Side-chain swaps in a minibinder against holo-[acyl-carrier-protein] synthase

The target is holo-[acyl-carrier-protein] synthase from Halothermothrix orenii.

Target sequence: MIRGIGIDIVEVNRISDMVDKWGERFLNKVYTPYEVNYCKFKSNTYECLAGRFAAKEAFVKMLGTGFKHIYFKDIEVRSDEKGKPYLRIKGNADRLTKESGIKRIHLSISHERKFAIAFVVGEEG

Starting binder: MVYWDKEKNTLVIIMEDKEKGITTQIDIKFDPDTNIASLQVIYVIRTDEGIIRMTLDPIEIPQPRN

Folding the sequences together gives this model.
């Protein structure tokens, strides 16, 4: 049974502007080292980062809790061997997910030059 | 707007934000033979440079038959 869905759209320029203004402070606050290393070798670095930002916001929308007690870094976007993205959750994000009865989390990300979009589905199993 | 597309066996959800020029469509297709729900999101974004259409890969969720 589906317990929640979240969708989000992020302007790529919003991410590039934050990196230009805050540099490593922004990156270290929002992304894990895995995510930064993954995206920095992409030809479309800011699209990659924007997609991960959209995924984190979509996840929180799926839960319906906001970021009040959830850190962005507690929601990590990883890629499997075929390049398919998935979420690795820890901390309060993991606790609140389990309290909501969510056992599986699905993720889809797409991006192009101007926008990144993400769709997250939580199911109870 | 929410409606059932009988011919495609799909629940269609359309949300518009006219101030931002964004239309979001969510299709939820159910296949009773495989017991798989397929969810797909489509964005249509109207910018000053034209229209951008973005389609996410579907998320397929197998459902128990019990």
């Amino acid at each position: 049974m589906i317990r929640g869905i979240g969708i989000d759209i992020v302007e790529v320029n919003r991410i590039s502007d934050m990196v230009d203004k805050w540099g490593e402070r922004f990156l270290n606050k929002v992304y894990t080292p895995y995510e930064v290393n993954y995206c920095k070798f992409k030809s479309n670095t800011y699209e990659c980062l924007a997609g991960r930002f959209a995924a984190k916001e979509a996840f929180v929308k799926m839960l319906g809790t906001g970021f009040k007690h959830i850190y962005f870094k507690d929601i990590e976007v990883r890629s499997d061997e075929k390049g398919k993205p998935y979420l690795r959750i820890k901390g309060n994000a993991d606790r609140l997910t389990k309290e909501s009865g969510i056992k599986r989390i699905h993720l889809s990300i797409s991006h192009e030059r101007k926008f990144a979009i993400a769709f997250v589905v939580g199911e109870e199993g | 707007m929410v409606y059932w597309d009988k011919e495609k066996n799909t629940l269609v959800i359309i949300m518009e934000d006219k101030e931002k020029g964004i239309t979001t469509q969510i299709d939820i297709k159910f296949d009773p033979d495989t017991n798989i729900a397929s969810l797909q999101v489509i964005y249509v974004i109207r910018t000053d440079e034209g229209i951008i259409r973005m389609t996410l890969d579907p998320i397929e969720i197998p459902q128990p038959r019990n």

All structures and outcomes here are computed predictions, untested by experiment.

The starting binder is the first template, meaning the best design so far. Its V41 rests against target I7 and F119. Does V41F leave the target bound more firmly than the template does?

Result: No, less firmly, as predicted. The mutant cannot be placed reliably on the target, perhaps because the ring is too bulky here.

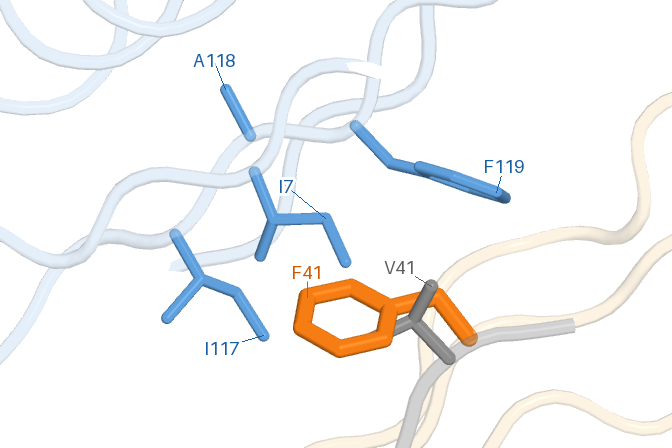
V41F beside target I7, I117 and F119, with the old side chain gray, the new one orange and target residues blue. Throughout, dashed lines are the polar contacts of just the one model drawn; the text counts only contacts that most of the models share.

Binder I52 touches target E112 and F115, while binder I59 meets target H106, L107, S108, F119 and V121. What happens to binding in the I52T+I59L mutant?

Result: It likely goes down. No dependable complex emerges. Threonine's polarity or leucine's different branching could be responsible.

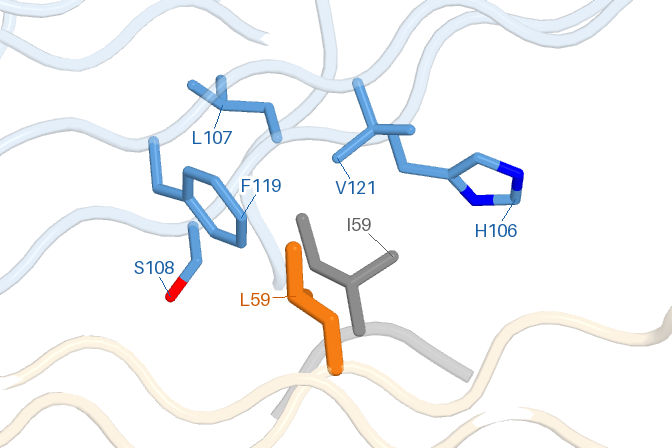
I59L with target H106, L107, S108, F119 and V121.

Would I52L, in that same spot against target E112 and F115, disrupt binding?

Result: No, predicted binding looks undisturbed. Leucine keeps the same partners, suggesting that a similar nonpolar side chain suffices. The template retains I52.

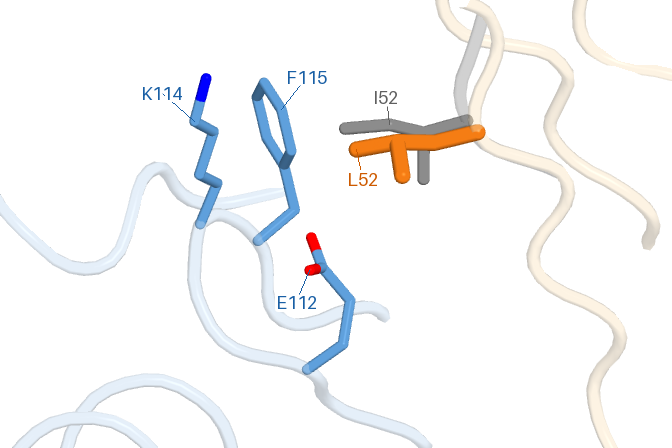
I52L near target E112, K114 and F115.

Binder loop residue L56 lies across target S108, I109, S110, I117, A118 and F119. Is the target held more firmly with L56S?

Result: Yes, the modelled hold is firmer, and S56 enters the template. Serine touches only target F119, so the contacts do not explain the gain.

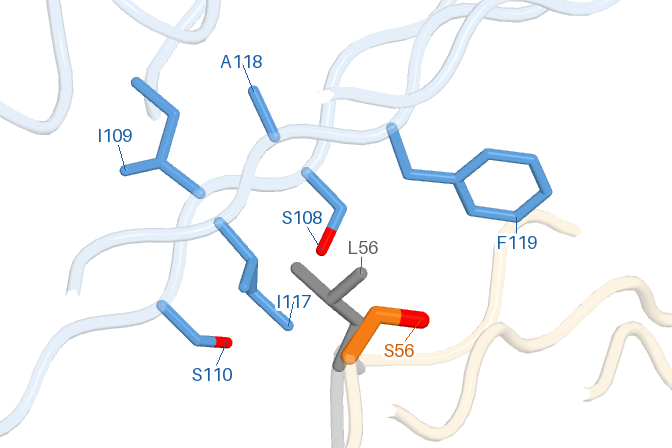
L56S among target S108, I109, S110, I117, A118 and F119.

On binder strand 4, V41 contacts target I7 and F119, and I45 contacts target I9 and F115. What does V41M+I45F do to binding?

Result: It likely falls sharply. The binder's placement becomes uncertain. Both swaps add bulk, so crowding is plausible, but this mutant cannot separate their effects.

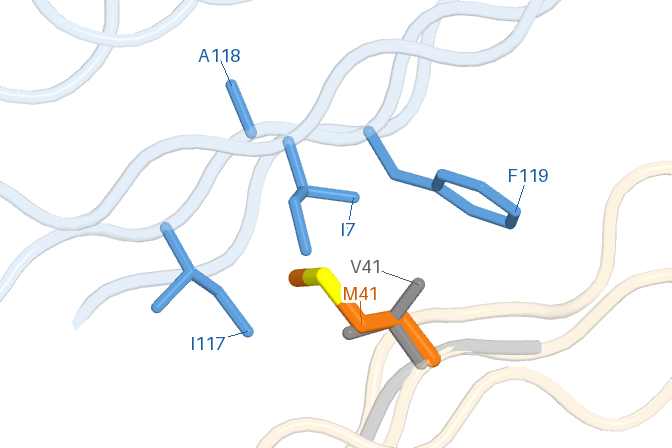
V41M with target I7, I117, A118 and F119.

Binder L39, also on strand 4, leans on target I2 and F119. Would L39V disrupt binding?

Result: Yes, predicted binding is badly disrupted, with no trustworthy arrangement of the complex. Valine may be too short to reach this hydrophobic patch.

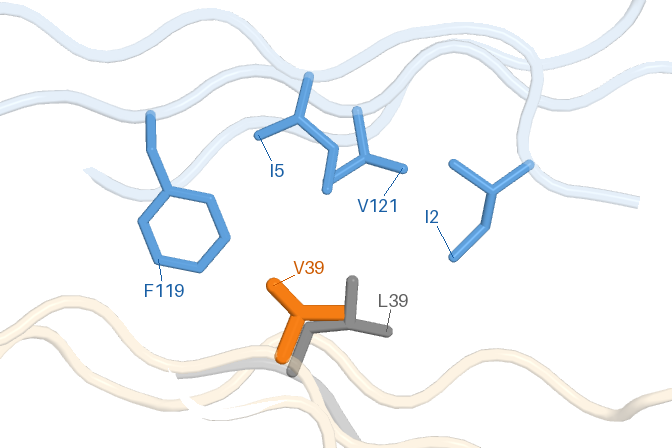
L39V beside target I2, I5, F119 and V121.

Binder M54, on strand 5, nestles among target H111, E112, F115, A116 and I117. Does M54Y grip the target more firmly than the template?

Result: No, the expected grip is far weaker. No convincing bound structure appears; a rigid aromatic ring probably fits poorly where methionine can bend.

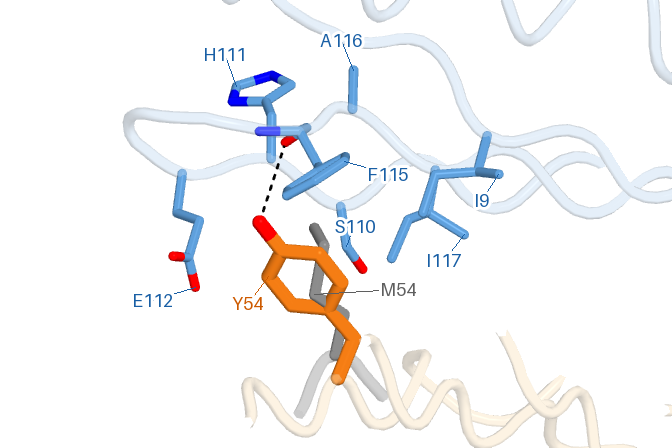
M54Y amid target H111, E112, F115, A116 and I117.

Back at binder L39, against target I2 and F119, what happens to binding with L39M?

Result: It likely stays put. Methionine keeps those partners and adds target I5 and V121, suggesting that reach matters but extra contact need not help. L39 stays.

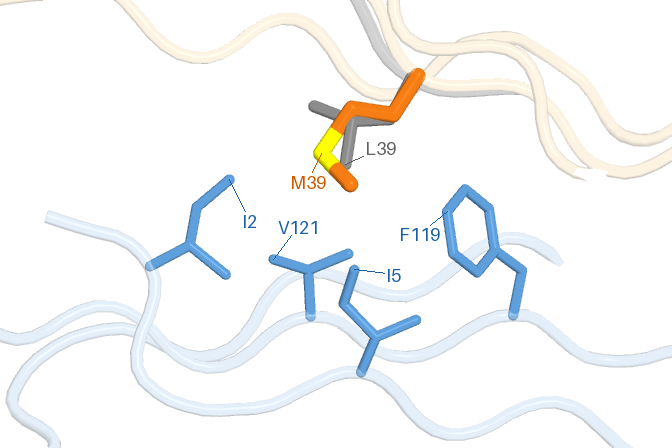
L39M with target I2, I5, F119 and V121.

Binder Y43, on strand 4, hydrogen-bonds to the backbone of target D8 and touches target I9 and I117. Would Y43V disrupt binding?

Result: No, it greatly enhances predicted binding and joins S56 in the template. Valine gives up the hydrogen bond but keeps the nonpolar partners. Target I9 gains binder I22 and loses binder I45, while binder T55 forms a backbone hydrogen bond to target S110. The smaller, strand-favoring residue may let the surfaces settle together.

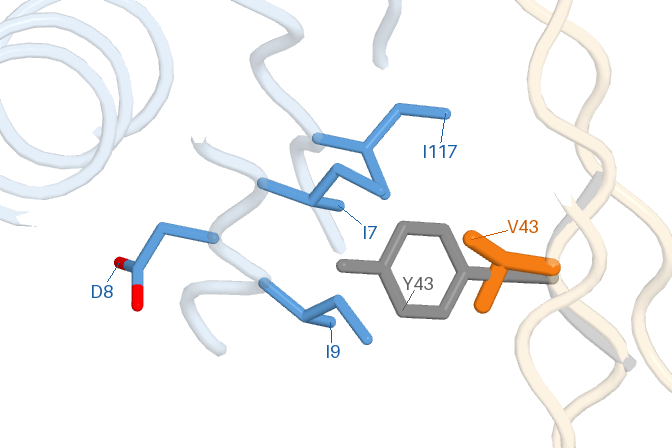
Y43V near target I7, D8, I9 and I117.

Binder V41 touches target I7 and F119, and binder M54 touches target H111, E112 and F115 through I117. Does V41L+M54I leave the target more firmly bound?

Result: No, about as firmly in the prediction, so neither swap is kept. L41 adds target I117, and I54 meets target S110, E112 and I117. Binder I26 shifts from target I7 to F119, and binder T55 and D57 lose their backbone hydrogen bonds to the target. Gains and losses may cancel.

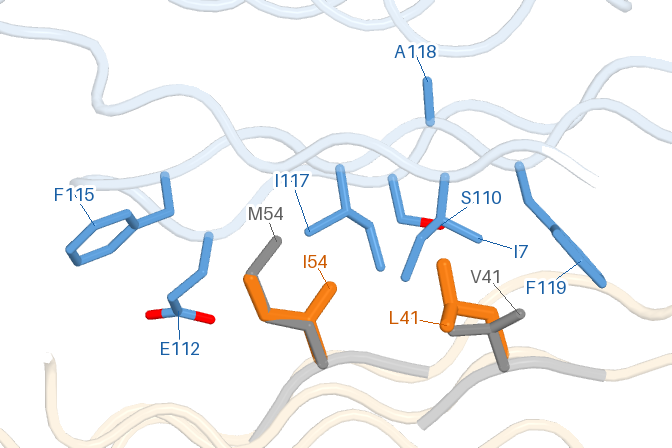
V41L+M54I with target I7, S110, E112, I117 and F119.

Binder E60, on strand 6, only grazes target H106. What happens to binding in the E60D mutant?

Result: It likely holds steady, and E60 remains. Aspartate preserves both the charge and the glancing contact, which may be why.

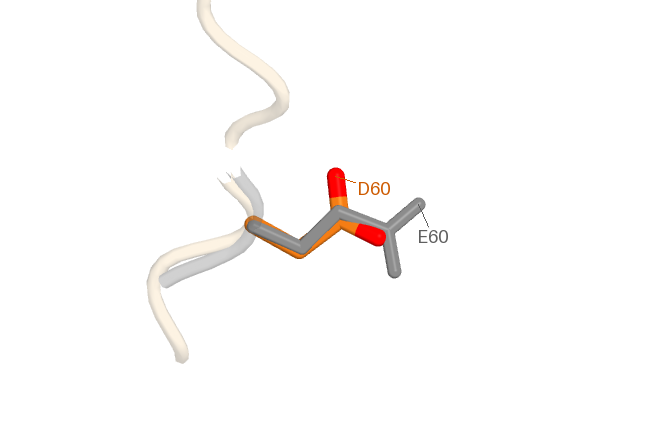
E60D, with no target residue close enough to draw.

Would E60M, replacing that glutamate at the fringe of target H106, disrupt binding?

Result: Yes, computed binding weakens. Methionine also just brushes H106, but binder T55 loses its bond to target S110, and binder I59 leaves target L107. Removing the charge may shift the binder indirectly.

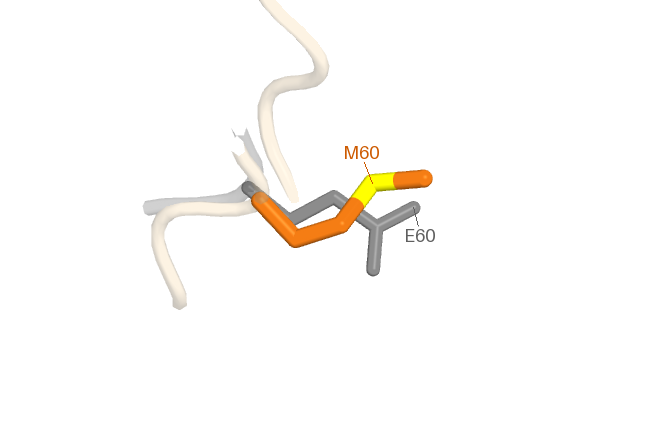
E60M, without any target residue in drawing range.

Binder I59, on strand 6, sits among target H106, L107, S108, F119 and V121. Is the target bound more firmly with I59Y?

Result: No, it is predicted to bind far less firmly. Tyrosine meets target I2, H106 and V121 and hydrogen-bonds to E123, abandoning L107, S108 and F119. Binder I22, L39 and M54 lose target I9, I2 and H111, respectively. The ring seems to disturb more packing than its hydrogen bond repays.

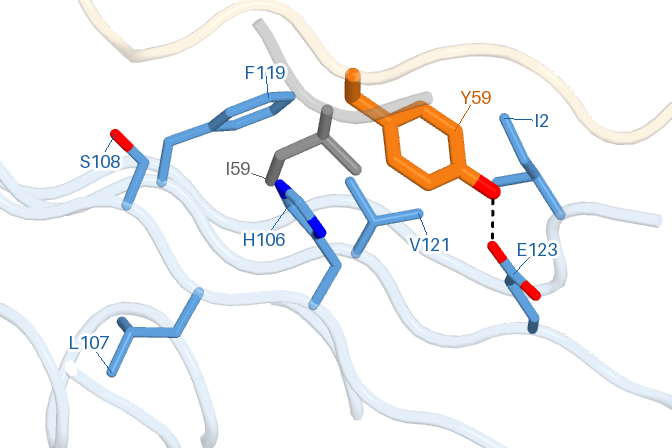
I59Y among target I2, H106, F119, V121 and E123.

Binder M54 still spans target H111, E112 and F115 through I117. How does binding respond to M54L?

Result: It likely stays about level, and M54 is retained. Leucine trades target A116 for S110 and keeps the rest, apparently filling the site comparably.

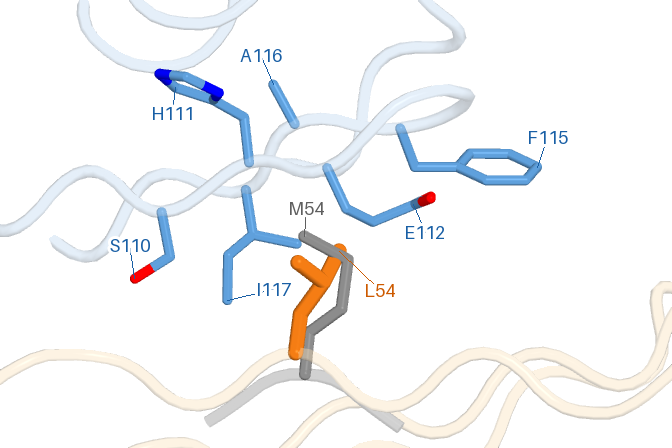
M54L beside target S110, H111, E112, F115, A116 and I117.

Binder I45 now touches only target F115. Would I45F alone disrupt binding?

Result: Yes, modelled binding suffers severely. Phenylalanine also reaches target I9, but binder I22 loses that residue and binder M54 loses target A116. The ring may displace its neighbors.

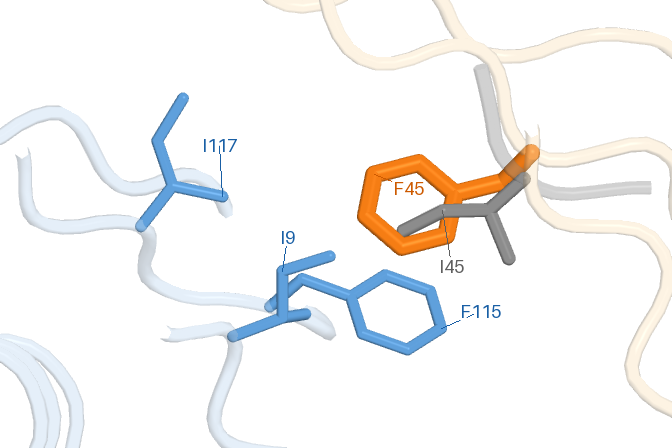
I45F with target I9, F115 and I117.

Binder V41 contacts target I7 and F119, while binder S56 contacts just F119. Does V41A+S56L hold the target more firmly than the template?

Result: Yes, more firmly by prediction, and both swaps enter the template. A41 keeps only target F119, while L56 covers target S108, S110, I117, A118 and F119. Binder I26 moves from target I7 to F119, binder M54 loses target A116, and binder T55 loses its bond to target S110. Since serine beats leucine in an earlier template, leucine's value seems to depend on its surroundings. Alanine may make room for it, though neither swap is isolated here.

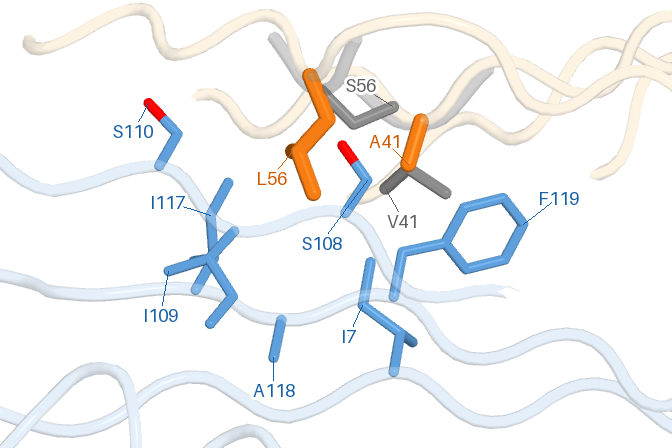
V41A+S56L amid target I7, S108, S110, I117, A118 and F119.

Binder M54 now lies against target S110, H111, E112, F115 and I117. What happens to binding with M54I alone?

Result: It likely goes down. Isoleucine retains only target E112 and I117, probably for lack of reach. Its earlier tolerance alongside V41L may reflect different neighbors.

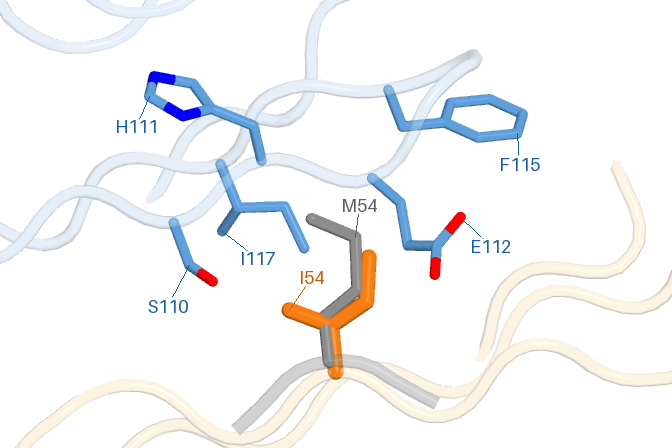
M54I near target S110, H111, E112, F115 and I117.

The best design overall is V41A+Y43V, with position 56 back at leucine, and it is predicted to bind far better than the start.

Final binder: MVYWDKEKNTLVIIMEDKEKGITTQIDIKFDPDTNIASLQAIVVIRTDEGIIRMTLDPIEIPQPRN

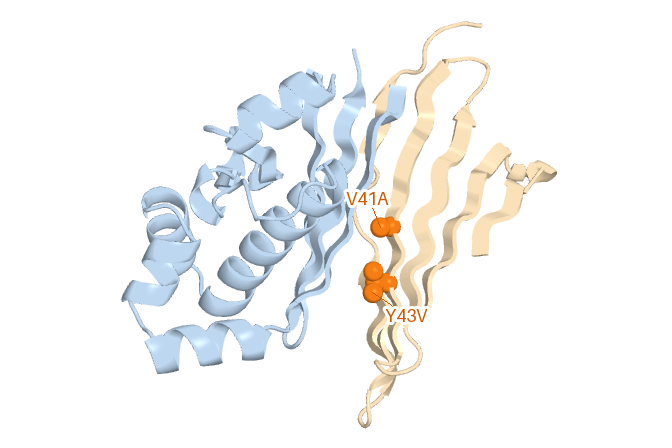
The final complex, with the target pale blue, the binder pale orange and the side chains changed by V41A+Y43V as orange spheres.

The predictions favor a binder that lays small and medium nonpolar side chains across the target's strands, especially I2, I7, I9, F115, I117, F119 and V121. Binder positions 39 and 54 prefer the reach of leucine or methionine, and 52 accepts isoleucine or leucine. Position 43 does much better with valine than tyrosine, isoleucine suits 45 and 59, and alanine at 41 works well paired with leucine at 56.

Around this core, the best model retains a salt bridge from binder E49 to target K114 and a backbone hydrogen bond from binder D57 to target S108, and binder position 60 favors an acidic residue over methionine. The predictions argue against aromatic rings at binder positions 41, 43, 45, 54 and 59, against shortening L39 to valine, and against judging a swap solely by the contacts it adds.